# A helical minibinder against a bacterial immunity protein

How does a small helical protein hold on to a surface that is part grease and part charge? That is the problem posed by Immunity protein 50 of a bacterial polymorphic toxin system. Its site mixes aromatic and aliphatic side chains with acids, amides and histidines, spread over strands and loops. A binder has to cover the nonpolar groups without leaving the polar ones stripped of water and short of a partner.

Here is the target: MDGIIECYWFENEHIGLPRTLFHRIRIPFESFDSGLDYVSQPECTELVVEWINLGLDDPAALDGIEIVMGRTPDVEASIYVGAAHNWYQIEKLTLTRIGTRYEVKCTGKVEFSREGVANDELFAFETMVEYRGAV

And here is our starting minibinder, 76 residues long: SRRRRQELALEVAHLKRIVARLLDEIGEPTERTSFLEEYFDELAAEAERLLAEGAPIADIEHTIRQMPYTIFVLRQ

Predicted complex (target, then binder):
Amino acid sequence: MDGIIECYWFENEHIGLPRTLFHRIRIPFESFDSGLDYVSQPECTELVVEWINLGLDDPAALDGIEIVMGRTPDVEASIYVGAAHNWYQIEKLTLTRIGTRYEVKCTGKVEFSREGVANDELFAFETMVEYRGAV
Amino acid sequence: SRRRRQELALEVAHLKRIVARLLDEIGEPTERTSFLEEYFDELAAEAERLLAEGAPIADIEHTIRQMPYTIFVLRQ
């Protein structure tokens, strides 16, 4: 199942954020057995990369986009496992246009231990996402 | 609707726990983190007030929608 790229406008006068276009990436995972006895099995979840501020004039111009730890833009990524939102620290995420879709290549670390779910885990993946426009 | 309100109440509680943990990890407050904490507390209090009053779900969701961005900024 392909993931989704979408965008949305957000503003917050109190924090001083003008009307800004953000992207969000949602990547569904196949159901899996997490081995945790306090949640229903199998678990069904997605990885979400939120608050992606690319400064693009054309929100569909996503070919060649890179998100790299230590460089702007900062993003927030997480995966819901063990009844908790677990931070995913992205080392690098790239988008490459392939036909009408985008290949996502991503490396990073899931901070499972922060929520007491499991030990932290290096997690890398490659998948396809579809740009679905504004929400 | 009763189920949705319970979900929103749990979400507010969850977001409050995230902020509490983030502030503990930050340790010594700065002018910026104190400002963000105060704003987050105002958002949470408003959401809780709207829930207690039985306000329309859309109004509750509008207030809650501002909370994740506040957390995102606090984390930076």

All the structures and binding verdicts that follow come from computation, and none has been measured.

## 1. Arg65 to Ala

Applied to the starting design, Arg65 to Ala is predicted to disfavor binding. The arginine, in helix 3, only grazes target Phe10, and alanine makes no lasting contact. Binder Glu11 and His14 actually gain hydrogen bonds to target His85, so the contacts do not readily explain the loss.

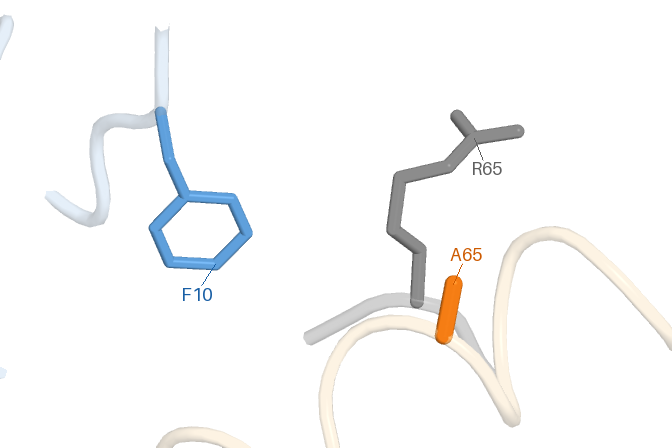
Arg65 to Ala near target Phe10, with the old side chain in gray, the new one in orange and the target in blue. Throughout, dashed lines are the polar contacts of just the one model drawn; a bond that most other predictions lack is treated as absent in the text.

## 2. Tyr39 to Asn

Binding-wise, the Tyr39 to Asn variant is predicted to be severely impaired. From helix 2, the tyrosine lies against target Asn12, His14 and Ile15 and hydrogen-bonds to Asn12. With asparagine, the binder cannot be placed reliably. A short amide probably offers neither the ring's surface nor its reach.

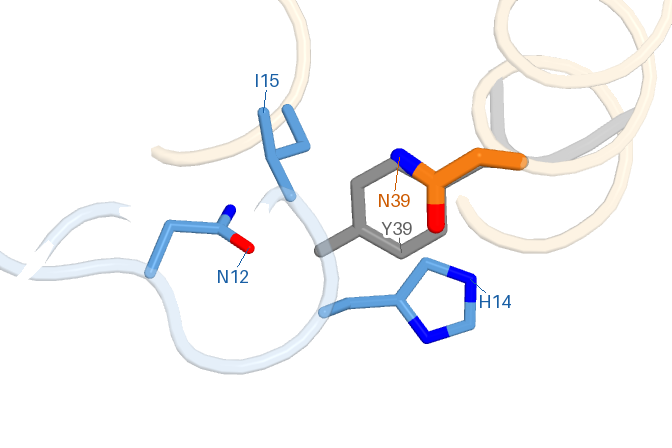
Tyr39 to Asn, laid onto the earlier pose, with target Asn12, His14 and Ile15.

## 3. Gln66 to His

It would seem that Gln66 to His leaves predicted affinity far lower. This helix 3 glutamine rests on target Phe10 and hydrogen-bonds to Asn12, whereas the histidine variant yields no trustworthy complex. Histidine can form hydrogen bonds too, but its rigid ring may not fit where the flexible amide does.

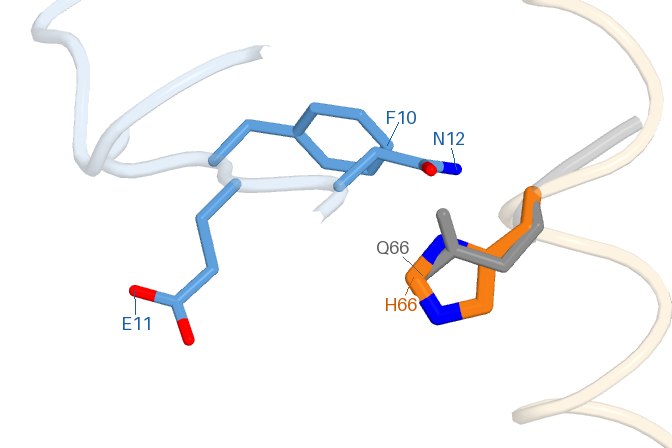
Gln66 to His, superimposed on the earlier pose, with target Phe10, Glu11 and Asn12.

## 4. His14 to Asp

Applied to the best design so far, the binder edit His14 to Asp favors binding in the model, and we carry it forward. The histidine, in helix 1, leans on target His85, while aspartate holds no steady contact. The contacts alone don't explain the gain, though the histidine may have cost more to accommodate than it gave back.

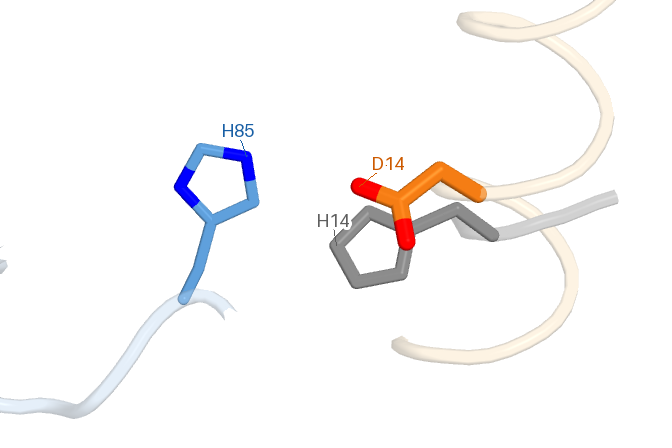
Binder His14 to Asp beside target His85.

## 5. Tyr69 to Gln

In predicted binding, the Tyr69 to Gln variant is badly impaired. This helix 3 tyrosine sits among target Phe10, Ile15, Leu17 and Trp51, and with glutamine the binder's placement becomes uncertain. Such a nonpolar patch presumably suits a broad ring much better than a polar amide.

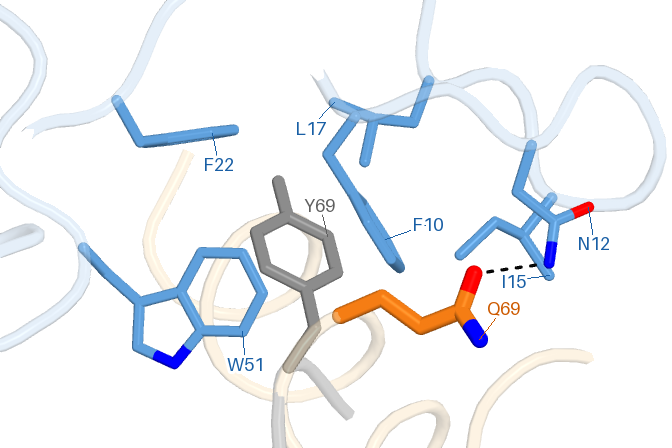
Tyr69 to Gln among target Phe10, Ile15, Leu17 and Trp51.

## 6. Tyr69 to Phe

Tyr69 to Phe appears to leave computed affinity much lower. Phenylalanine still meets target Phe10, Ile15, Leu17 and Trp51. Elsewhere, binder Asp14 gains a hydrogen bond to target His85, and binder Arg21 settles against target Glu115. The side chain loses only its hydroxyl, and these contacts do not account for so large a drop.

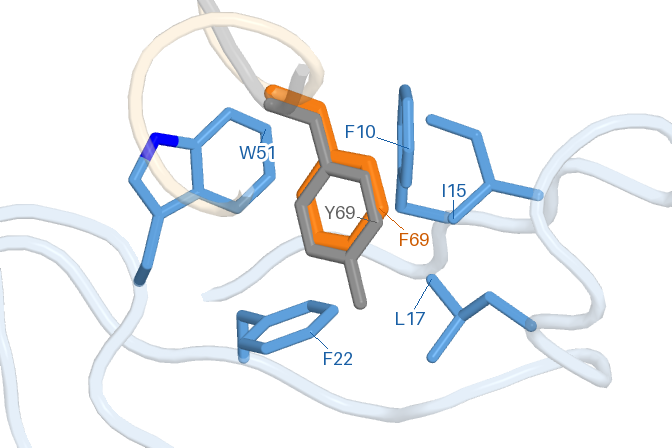
Tyr69 to Phe with target Phe10, Ile15, Leu17, Phe22 and Trp51.

## 7. Glu25 to Asp

Applied to the best design so far, Glu25 to Asp is predicted to be roughly binding-neutral, so glutamate stays. Either acid forms a salt bridge from helix 1 to target Arg114. The long, flexible arginine can probably adjust to a partner one methylene shorter.

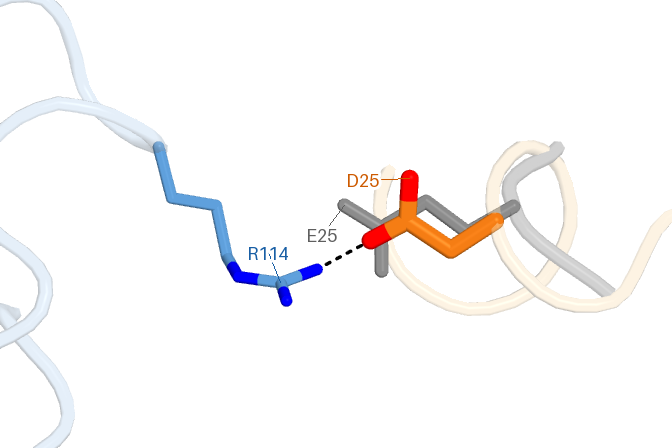
Glu25 to Asp opposite target Arg114.

## 8. Phe72 to Trp

Binding-wise, the Phe72 to Trp variant is strongly impaired in the prediction. Phenylalanine, in helix 3, nestles against target Trp51, Asp74, Val75 and Glu76. Tryptophan keeps Trp51 and Glu76, but trades the packing against Asp74 and Val75 for a hydrogen bond to the Asp74 backbone. The larger ring seems to fit less well, and the new bond does not make up for it.

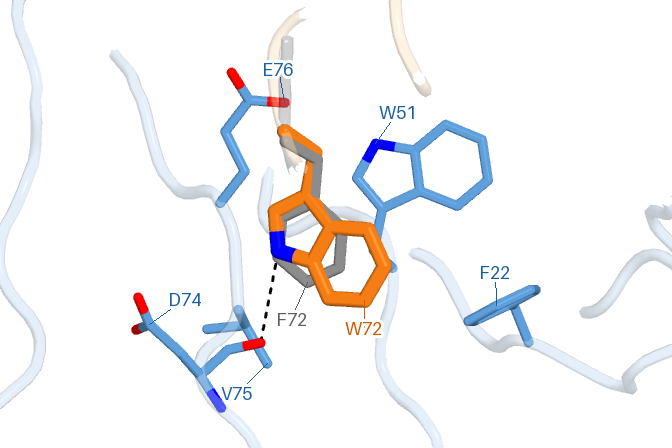
Phe72 to Trp with target Trp51, Asp74, Val75 and Glu76.

## 9. Arg75 to Tyr

It would seem that Arg75 to Tyr leaves modelled affinity far lower. Near the end of helix 3, arginine lies along target Trp87 and Glu76 and forms a salt bridge with that glutamate. The tyrosine variant finds no dependable binding arrangement. A ring might serve the tryptophan, but it offers the acid no positive charge, which may be the trouble.

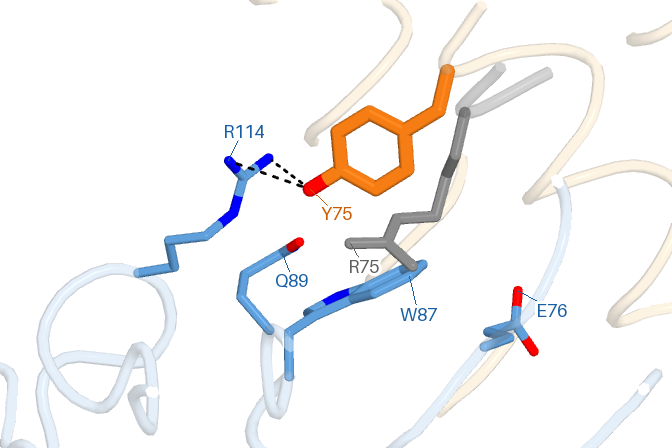
Arg75 to Tyr, laid onto the earlier pose, with target Glu76, Trp87, Gln89 and Arg114.

## 10. Pro68 to Arg

Made in the best design so far, Pro68 to Arg is predicted to favor binding, and we keep it alongside Asp14. Both side chains merely brush target Trp51, but next door, binder Tyr69 gains contact with target Asn12. Proline lacks the backbone NH that a helix uses for hydrogen bonding, so replacing it may let helix 3 sit better. We cannot tell whether arginine in particular is needed.

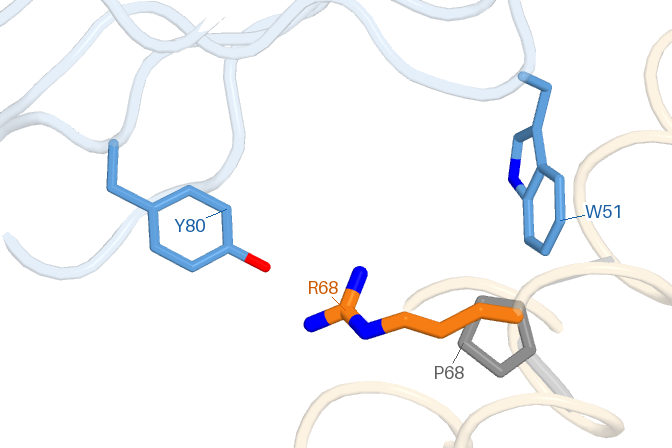
Pro68 to Arg near target Trp51 and Tyr80.

## 11. Ile18 to Val

In predicted binding, the Ile18 to Val variant is essentially unchanged, and isoleucine stays. From helix 1, isoleucine touches target His85 and Trp87, while the smaller valine reaches only Trp87. The His85 contact apparently adds little.

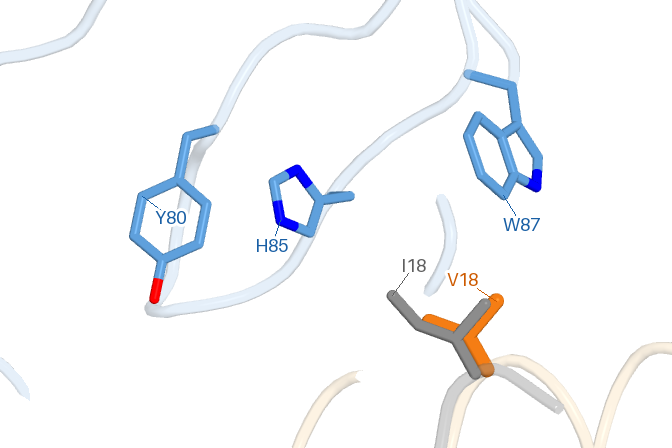
Ile18 to Val with target Tyr80, His85 and Trp87.

## 12. Phe35 to Met

Phe35 to Met seems to leave expected affinity about where it was, so we retain phenylalanine. Its ring, in helix 2, rests against target His14, and methionine has no persistent partner. That suggests this ring contact bears little of the load.

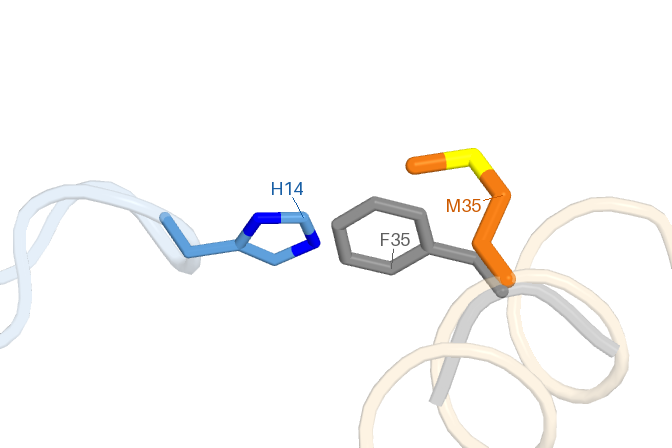
Phe35 to Met beside target His14.

## 13. Phe72 to Asp

Applied to the best design so far, Phe72 to Asp heavily disfavors predicted binding. Aspartate still touches target Trp51 but loses Asp74, Val75 and Glu76, and binder Tyr69 loses its contact with target Asn12. The likely cost is both lost nonpolar surface and a negative charge placed near the target's own acids.

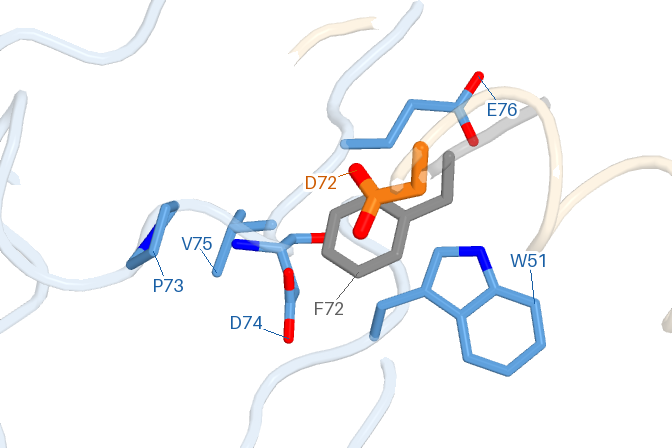
Phe72 to Asp with target Trp51, Asp74, Val75 and Glu76.

## 14. Tyr69 to Phe, with Arg68 present

Binding-wise, the Tyr69 to Phe variant is now predicted to be about unchanged, and tyrosine stays. Both rings contact target Phe10, Asn12, Ile15, Leu17 and Trp51, although binder Thr70 loses touch with target Ile15.

Recall that this edit is very costly in variant 6, and the only difference between the two backgrounds is Pro68 to Arg. So the hydroxyl is not always required. Perhaps a helix without the neighboring proline is more forgiving, but the contacts don't settle it.

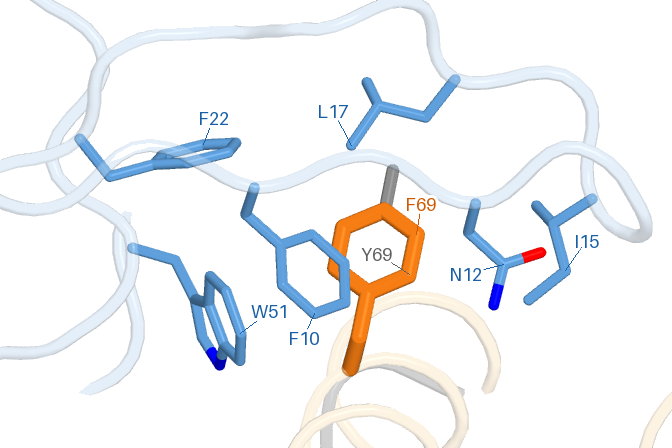
Tyr69 to Phe among target Phe10, Asn12, Ile15, Leu17 and Trp51.

## 15. Val73 to Ile

It would seem that Val73 to Ile leaves computed affinity much as it was, so valine remains. In helix 3, valine sits against target Ile15, which isoleucine only skims despite its extra carbon. A bigger side chain does not guarantee closer packing.

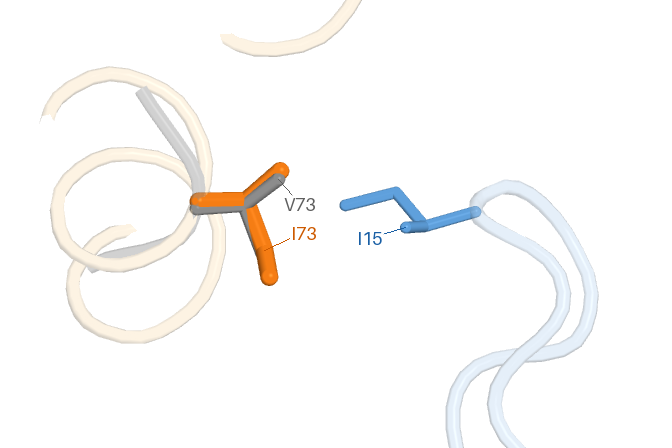
Val73 to Ile next to target Ile15.

## 16. Asp14 to Asn

Applied to the best design so far, Asp14 to Asn is close to binding-neutral in the model, and aspartate stays. Aspartate just grazes target Tyr80. Asparagine touches target Ala84 and hydrogen-bonds to Glu115 and the backbone of His85. Those bonds may only repay the cost of shedding water. Since acid and amide fare alike, the earlier gain over histidine probably does not depend on negative charge.

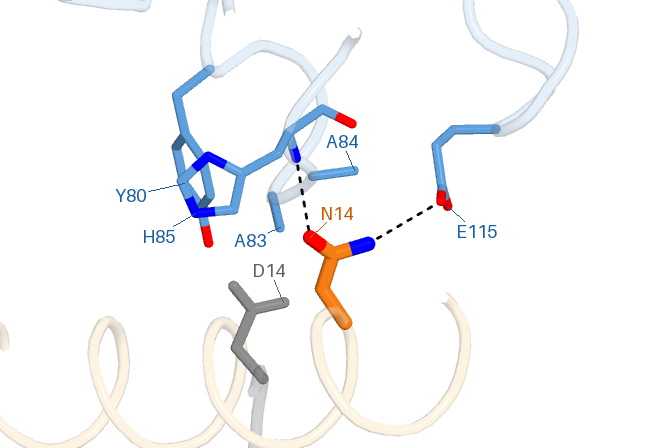
Asp14 to Asn with target Tyr80, Ala84, His85 and Glu115.

## The resulting design

The overall best carries His14 to Asp and Pro68 to Arg. It is predicted to bind far better than the start, and its interface is modelled with confidence.

Here is its sequence: SRRRRQELALEVADLKRIVARLLDEIGEPTERTSFLEEYFDELAAEAERLLAEGAPIADIEHTIRQMRYTIFVLRQ

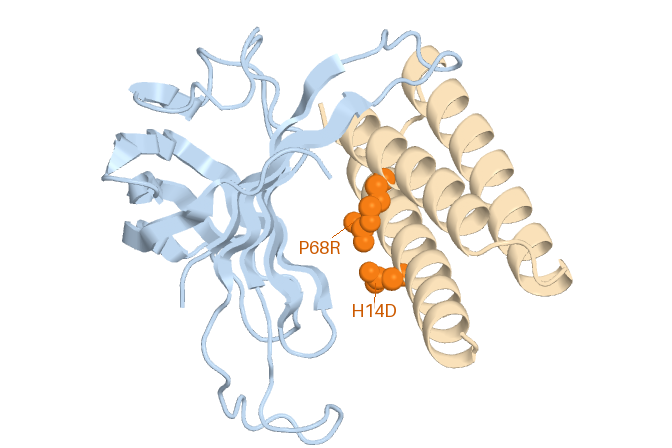
The whole complex, with the target in pale blue, the binder in pale orange and the edited side chains, Asp14 and Arg68, as orange spheres.

So what does this target want? The predictions favor an interface carried by helix 3, supported from helix 2 by binder Tyr39. That tyrosine and binder Gln66 each combine packing with a hydrogen bond to target Asn12. Position 69 calls for an aromatic ring against target Phe10, Ile15, Leu17 and Trp51, with tyrosine the safer choice. Position 72 suits phenylalanine, between target Trp51 and the stretch from Asp74 to Glu76, and position 75 suits arginine, which serves both target Glu76 and Trp87.

Around that core, the predictions prefer a small polar residue to histidine at binder position 14, and arginine to proline at 68. They tolerate the conservative edits tried at 18, 25, 35 and 73. What they advise against is trimming Arg65 to alanine, trading the ring at 39 or 69 for an amide, putting histidine at 66 or tyrosine at 75, and giving position 72 either a larger ring or an acid.